# Mutating an antibody Fv against an SCP-2 sterol transfer family protein

The antibody covered a largely helical surface of its target, an SCP-2 sterol transfer family protein from Pseudomonadota. Methionines and other nonpolar residues lay there alongside short loops, several lysines and an arginine.

Target sequence: MADLFSDEWMKGFMEEWNKEPELSDALAQINFNTVIAYGMDGDDQPLGMMVIENGKAISAGSYDGSTELNWDLRASPDSWNKWLKKGLGMMGLGMAYTSRKLKFNIGDYMAMIKDPRMASPFVKSFTVMGRVG

Starting Fv: VH: EVQLVQSGAEVKKPGSSVKVSCKASGGTLSGYALSWVRQAPGQGLEWMGGILPIFGTTNYAQKFQGRVTITADESTSTAYMELSSLRSEDTAVYYCARDPSLFLLIYESWGQGTLVTVSS VL: NFMLTQPHSVSESPGKTVTISCTRSSGSIDGDSVYWYQQRPGSAPTTVIYRNDDRPSGVPDRFSGSIDSSSNSASLTISGLKTEDEADYYCQSDDDSEEDRVFGGGTKLTVL

In silico complex, binder last:
């Protein structure tokens, strides 16, 4: 099993991202382009990153230390593991954000959650993370 | 300011169902979360479940899973809570409450409450 | 799944300070936000504290919330007690993975 957010894990996540129509196809409908990073709460930098063009993941791997990010998501290892096993639903996302279990070091949570075309795929991405490995 | 107006009190027999309505006036249900909370006579508050109408998702407290159904009709700005297989211990005041901001999960508006009495 | 335990009742004189505790049975109190609600007789509840220690607009600053990690509890503190503070008070916290909202049993505050 690859370590969470490692280069190998992120490449697996990209594969599962692109297989899920409720994620990749849904975001393609709004021509969604972004650079997302994932990491641990309290770390200076995120661990993994992924580039999305028109809803599809086109590259993924370890964070290179310099690429400009649109999203930088942080949580404790225990929180990540819990969500990977059980998923995280829409109400659970709101609870996790409000309690600061899930931190958006970069990214506008409020703009995302108020747009269902972004919010629903975002929540789906947690289910897709659980498919990796 | 949005006001939540609930349907009137009901008297029900054990084994039946009740459906309580909660109408938002001065606004819509879209973009908000709405919850149902009950309070038996002389007892505390108990969360039953909620709905996120913009996403069409519902969540139910484990205690009520299988007996409660929460729905919303956005065209009438009305939410509903239906509780089936009623027992005497379901006698309570049922409140709806609205959270205008998902990220804070604060109940800023509460309905006036609906008394449901379950007796034979 | 966890429970929140509150004292059944507390009392104190006008002008004094009271603290109402809310103890979490499992999992850390630090991990989830704590909310506090006031309910006067015959009325619906209103929020007096959210996110552990924030006050909604219109709630007097004599209401304050705090967290004590060592006792795994939250507290609502009301200073300068007034007779209109006489009410039932409920704490509430969330379980994000079960998507559940859990209320404490409530505390009846009497202002003597």
């Amino acid at each position: 099993m690859a370590d969470l957010f490692s280069d190998e894990w992120m490449k697996g996540f990209m594969e599962e991202w692109n297989k899920e129509p409720e994620l990749s196809d849904a975001l393609a409908q709004i021509n969604f382009n972004t650079v997302i990073a994932y990491g641990m709460d309290g770390d200076d930098q995120p661990l993994g990153m992924m580039v999305i063009e028109n809803g599809k993941a086109i590259s993924a791997g370890s964070y290179d230390g310099s690429t400009e990010l649109n999203w930088d998501l942080r949580a404790s290892p225990d929180s990540w593991n819990k969500w990977l096993k059980k998923g995280l639903g829409m109400m659970g996302l709101g609870m996790a954000y409000t309690s600061r279990k899930l931190k958006f070091n970069i990214g506008d949570y409020m703009a995302m959650i108020k747009d269902p075309r972004m919010a629903s795929p975002f929540v789906k991405s947690f289910t897709v993370m659980g498919r990796v490995g | 300011e949005v006001q939540l107006v609930q349907s009137g009190a009901e008297v029900k027999k054990p084994g039946s169902s009740v459906k309580v309505s909660c109408k938002a006036s001065g606004g819509t249900l879209s973009g908000y979360a709405l919850s149902w909370v009950r309070q038996a006579p002389g007892q505390g508050l108990e969360w039953m479940g909620g709905i996120l109408p913009i996403f069409g998702t519902t969540n139910y407290a484990q205690k009520f899973q299988g007996r409660v159904t929460i729905t919303a009709d956005e065209s009438t700005s009305t939410a509903y809570m239906e509780l089936s297989s009623l027992r005497s211990e379901d006698t309570a005041v049922y409140y709806c409450a609205r959270d205008p901001s998902l990220f804070l999960l604060i109940y800023e508006s509460w309905g006036q409450g609906t008394l449901v009495t379950v007796s034979s | 799944n966890f429970m929140l335990t509150q004292p059944h009742s507390v009392s104190e004189s006008p002008g004094k300070t009271v603290t109402i505790s809310c103890t979490r049975s499992s999992g850390s109190i630090d991990g989830d936000s704590v909310y506090w609600y006031q309910q006067r007789p015959g009325s619906a509840p209103t929020t007096v504290i959210y996110r552990n220690d924030d006050r909604p607009s219109g709630v007097p600053d004599r209401f304050s919330g705090s967290i004590d990690s060592s006792s795994n509890s939250a507290s609502l503190t009301i200073s300068g007690l007034k007779t209109e503070d006489e009410a039932d008070y409920y704490c509430q916290s969330d379980d994000d993975s079960e998507e559940d909202r859990v209320f404490g049993g409530g505390t009846k505050l009497t202002v003597l």

All structures and outcomes here were computed rather than measured, and real binding may differ. Binder residues are marked HC (heavy chain) or LC (light chain) and numbered sequentially along each chain, not by an antibody scheme; unmarked residues belong to the target. Each trial modified the template, the best design so far, and mutations were carried forward only where stated.

## Trial 1: LC D96->S and LC D100->N

In the event of LC D96->S with LC D100->N, affinity was predicted to stay roughly put. In CDR-L3, LC D96 had formed a salt bridge with K101 and rested against G92, M95 and A96, whereas serine kept only M95. LC residue 100 was peripheral in either form. The aspartate's bridge may therefore have contributed little on balance.

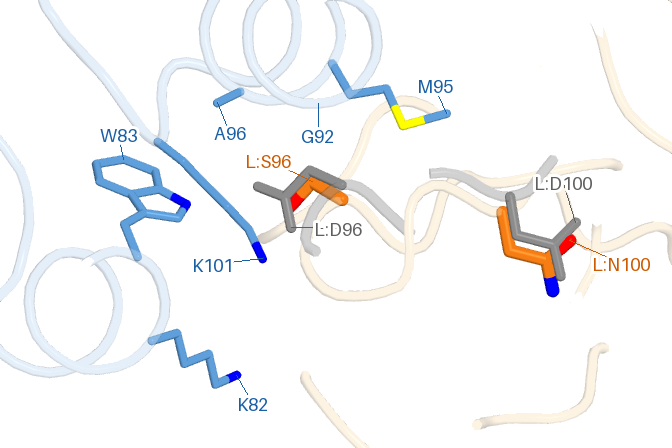
LC D96->S and LC D100->N, with old side chains gray, new ones orange, and target residues including M95 and K101 blue. Throughout, dashed lines are the polar contacts of just the one model drawn; a bond that most other predictions lack is treated as absent in the text.

## Trial 2: HC T57->N and LC E98->W

In the presence of HC T57->N and LC E98->W, modelled binding appeared greatly diminished. HC T57 had grazed M90, and LC E98 had paired with K86. The variant could not be placed reliably. Exchanging an acid for a bulky ring beside a lysine was a plausible cause, but neither mutation was tested alone.

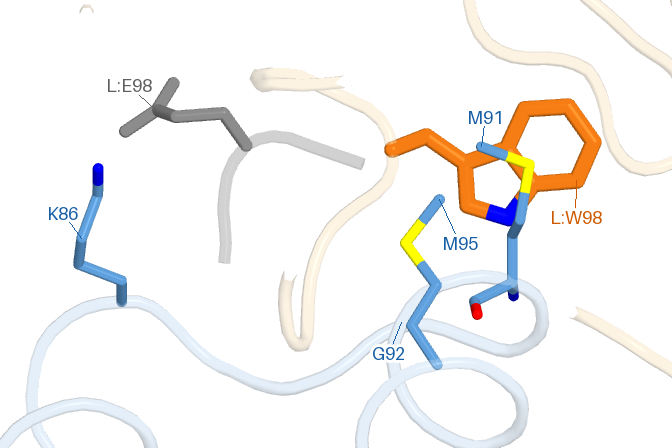
LC E98->W, laid onto the earlier design's pose, near K86, M91 and M95.

## Trial 3: LC D32->K

Relative to the template, the LC D32->K variant was predicted to bind far worse. The CDR-L1 aspartate had formed a salt bridge with K101, and with lysine no dependable binding arrangement emerged. Reversing the charge probably turned attraction into repulsion.

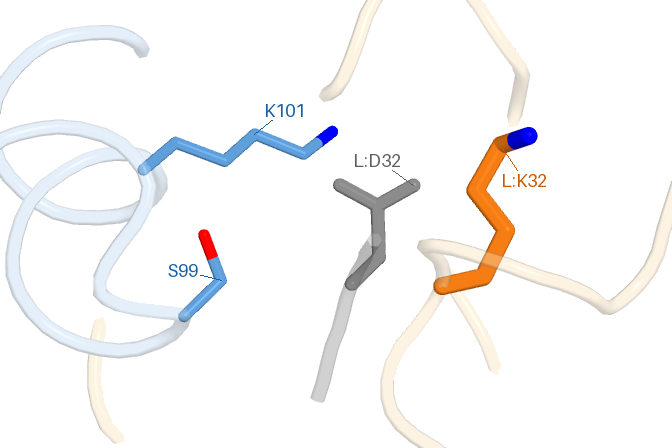
LC D32->K beside S99 and K101.

## Trial 4: LC D96->E

When LC D96->E was applied, computed binding went up. Glutamate gave up G92 and A96 but kept M95 and the K101 bridge, adding a salt bridge to K82 and a hydrogen bond to W83. Nearby, LC E99 shifted from M91 to the G89 backbone, and LC R101 left M95. The extra methylene apparently reached partners unavailable to aspartate or serine. This variant became the template.

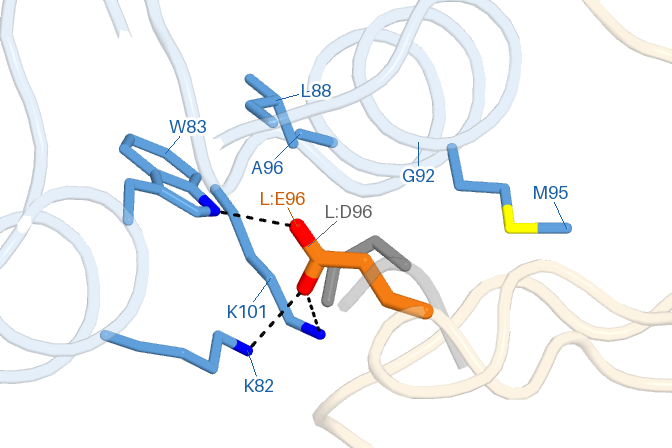
LC D96->E among K82, W83, M95 and K101.

## Trial 5: LC D95->S

With LC D95->S, affinity was expected to decrease. Both side chains merely brushed M95. LC E96 settled against G92 and K101, and LC E99 moved a hydrogen bond from G89 back to M91, but these shifts did not clearly explain the loss.

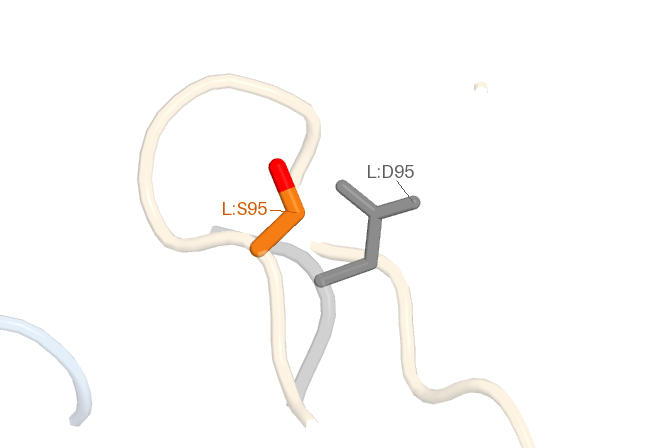
LC D95->S, with no target residue close enough to be drawn.

## Trial 6: HC L105->P and LC S33->D

In the presence of HC L105->P and LC S33->D, predicted binding was sharply diminished. In CDR-H3, HC L105 had lain against M95; proline made no lasting contact, and the hydrogen bond from the HC F103 backbone to T98 disappeared. LC residue 33, previously marginal, gained contact with S99 and a salt bridge to R100. Proline may have distorted the loop as well as removing nonpolar contact, although its effect was not isolated.

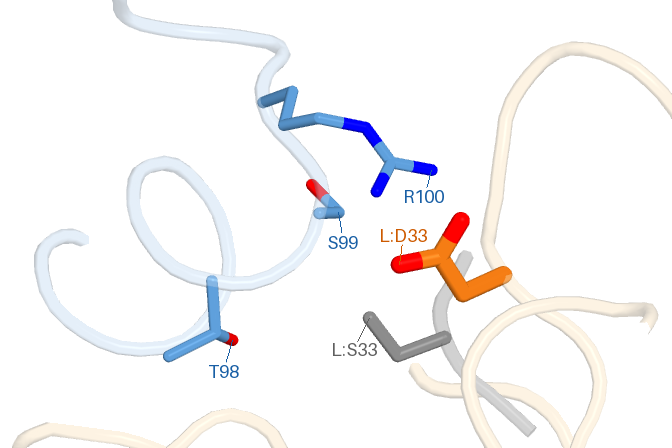
LC S33->D beside T98, S99 and R100.

## Trial 7: HC F55->V and LC R51->Y

Compared with the template, the design carrying HC F55->V and LC R51->Y was expected to bind worse. The CDR-H2 phenylalanine had covered M90, P116 and A119, while the smaller valine only skimmed S120. In CDR-L2, tyrosine preserved contact with T98 and removed a positive charge near R100. Any electrostatic relief was presumably outweighed by the missing ring and the loss of the HC F103 backbone bond to T98.

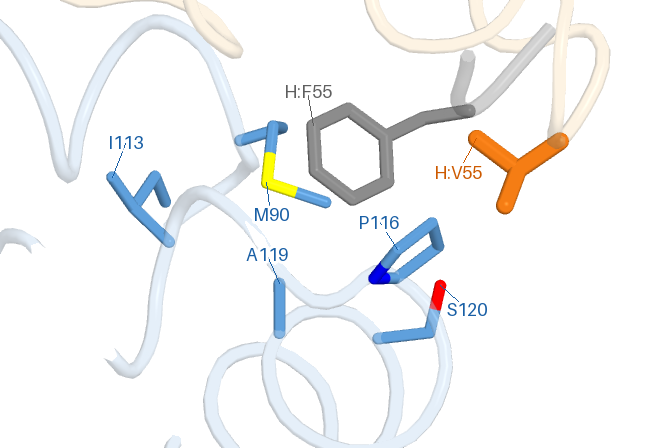
HC F55->V near M90, P116, A119 and S120.

## Trial 8: LC Y35->E

When LC Y35->E was introduced, computed binding went down. Tyrosine had scarcely reached T98, and glutamate found no stable partner. LC R101 lost M91, while LC E99 moved from G89 toward it. Direct contacts explained little, though the ring may have supported neighboring loops.

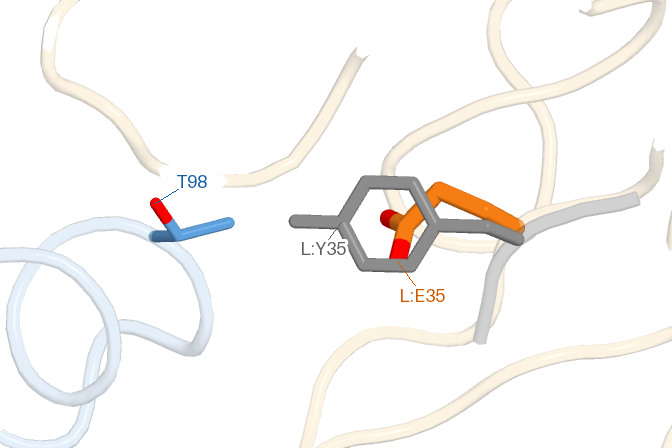
LC Y35->E near T98.

## Trial 9: LC D94->S and LC D100->M

In the event of LC D94->S with LC D100->M, affinity was predicted to fall. Serine still lay against M95, and LC residue 100 still only grazed it. The changes came elsewhere: LC D95 gained a bridge to K82, but HC W47 lost M91, and both HC F103 and LC R51 lost their hold on T98. A rearranged CDR-L3 may have unsettled the wider interface.

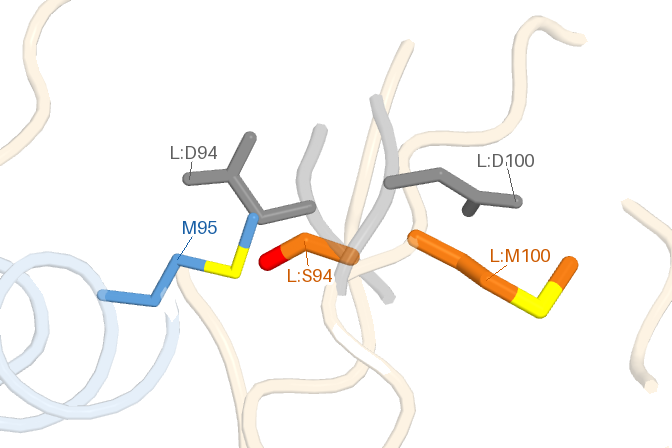
LC D94->S and LC D100->M beside M95.

## Trial 10: HC L105->R

With HC L105->R present, modelled binding appeared much weaker. Leucine had met M95, and the arginine variant had no trustworthy placement. Together with the proline result, this suggested that the position needed a nonpolar side chain able to reach the methionine.

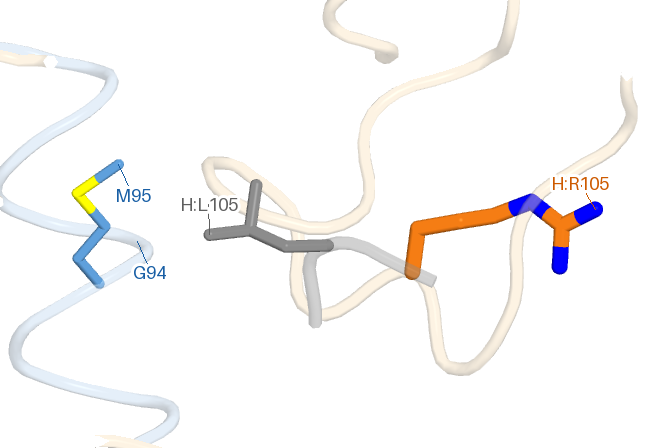
HC L105->R, laid onto the earlier design's pose, beside G94 and M95.

## Trial 11: HC F103->L and LC S97->D

Relative to the template, the variant with HC F103->L and LC S97->D was predicted to bind better. Leucine retained M90, G94 and I113, while contact with Y109 and the backbone bond to T98 were lost. LC S97 had hardly engaged K82 and K86, but aspartate formed salt bridges with both. Charge pairing was an appealing explanation, although the credit could not be divided. Both mutations entered the template.

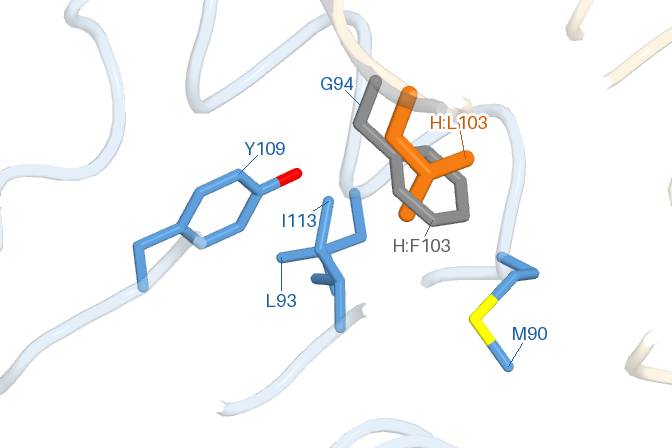
HC F103->L among M90, G94, Y109 and I113.

## Trial 12: HC S101->F and LC E99->I

When HC S101->F and LC E99->I were applied, computed binding stayed about flat. HC residue 101 remained at the margin near M110. LC E99 had hydrogen-bonded to the backbones of G89 and G92; isoleucine instead leaned on M91 and M95. The HC L104 backbone also gained a bond to T98, so gains and losses may have cancelled.

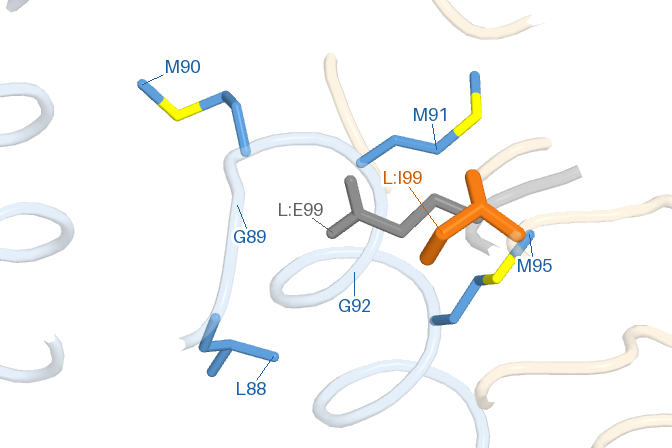
LC E99->I near G89, M91, G92 and M95.

## Trial 13: HC F55->Y and HC T57->Y

With HC F55->Y and HC T57->Y, affinity was expected to increase. HC Y55 preserved the ring's contacts with M90, P116 and A119, and also touched I113 and hydrogen-bonded to its backbone. HC Y57 lay against M90, which threonine had only brushed. Meanwhile HC L52 eased away from M90, and HC N59 from M91. Tyrosine probably suited this patch by offering both an aromatic face and a hydroxyl. The pair, untested separately, was carried forward.

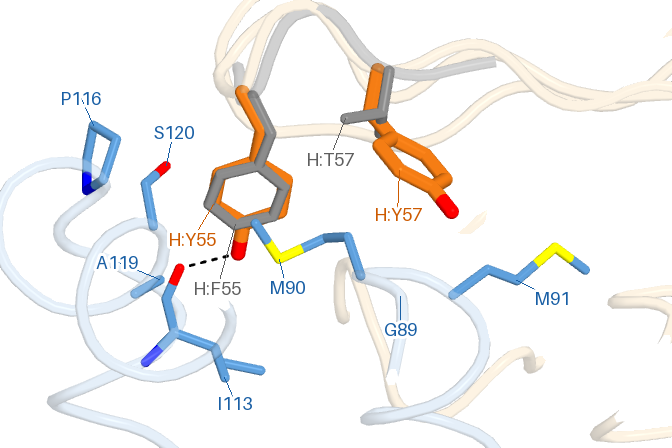
HC F55->Y and HC T57->Y with M90, I113, P116 and A119.

## Trial 14: HC L52->I

In the presence of HC L52->I, predicted binding appeared essentially unaffected. Either isomer made only glancing contact with M90. HC Y57 and HC N59 gained contact with M91, perhaps offsetting the loss of the LC D97 bridge to K86 and the LC E99 bond to M91.

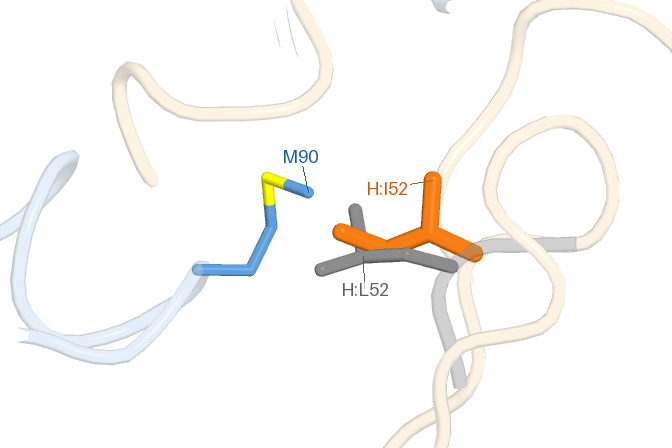
HC L52->I beside M90.

## Trial 15: LC P56->A

Against the template, the LC P56->A variant was expected to bind about equally well. Neither residue at this CDR-L2 position made persistent contact with the target, which probably explained the indifference.

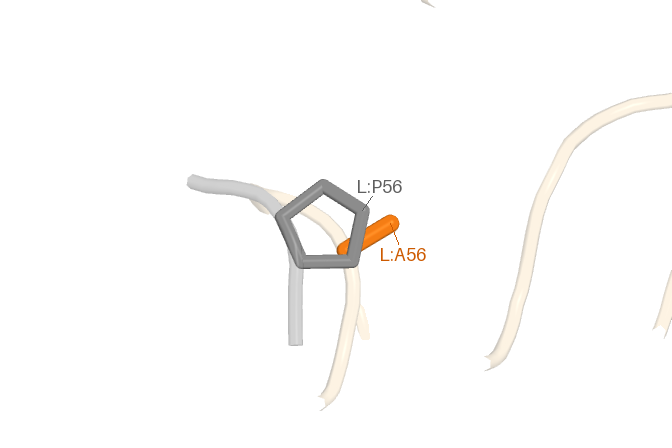
LC P56->A, with no target residue near enough to be shown.

## Trial 16: HC L102->R and LC S33->D

When HC L102->R and LC S33->D were applied, modelled binding went down. Leucine had rested on I113 and K114; arginine kept only K114, itself positively charged. LC S33 had hydrogen-bonded to the backbones of T98 and S99, whereas aspartate engaged only S99. Lost nonpolar contact, like charges or the missing hydrogen bond could each have contributed.

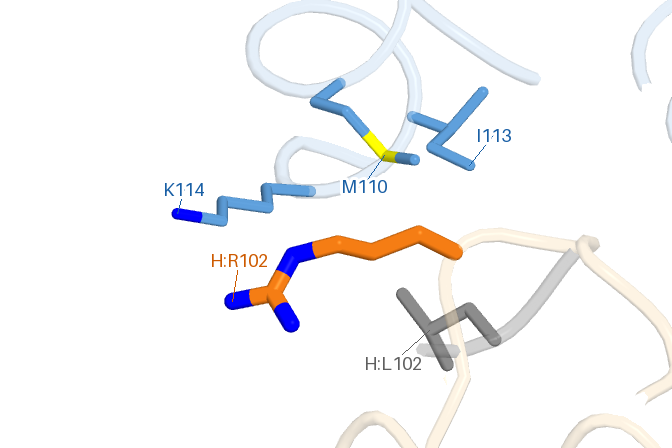
HC L102->R near M110, I113 and K114.

## What the target favored in a binder

The best design came from trial 13 and was predicted to bind far better than the starting Fv. It carried HC F55->Y, HC T57->Y, HC F103->L, LC D96->E and LC S97->D.

Final Fv: VH: EVQLVQSGAEVKKPGSSVKVSCKASGGTLSGYALSWVRQAPGQGLEWMGGILPIYGYTNYAQKFQGRVTITADESTSTAYMELSSLRSEDTAVYYCARDPSLLLLIYESWGQGTLVTVSS VL: NFMLTQPHSVSESPGKTVTISCTRSSGSIDGDSVYWYQQRPGSAPTTVIYRNDDRPSGVPDRFSGSIDSSSNSASLTISGLKTEDEADYYCQSDDEDEEDRVFGGGTKLTVL

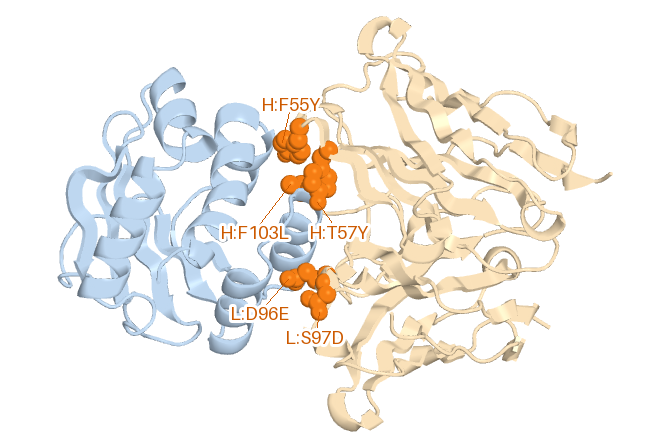
The final complex, with the target pale blue, the binder pale orange, and side chains that differ from the start as orange spheres.

The predictions favored light-chain acids facing the target's lysines: LC D32 at K101, the longer LC E96 reaching K82, W83 and K101, and LC D97 at K82 and K86. Single mutations supported the choices at LC 32 and LC 96, while LC D97 arrived as part of a pair.

On the heavy chain, they favored aromatic residues at HC 55 and HC 57 over the patch formed by M90, I113, P116 and A119. Leucines at HC 102 through HC 105 covered the nonpolar surface around M90, M95, Y97 and I113.

The predictions argued most clearly against positive charge at LC 32 or HC 105, and also against LC Y35->E and LC D95->S, despite their slight contact with the target. Proline at HC 105, valine at HC 55, arginine at HC 102, aspartate at LC 33 and tryptophan at LC 98 were disfavored only within pairs, so their individual costs remained uncertain.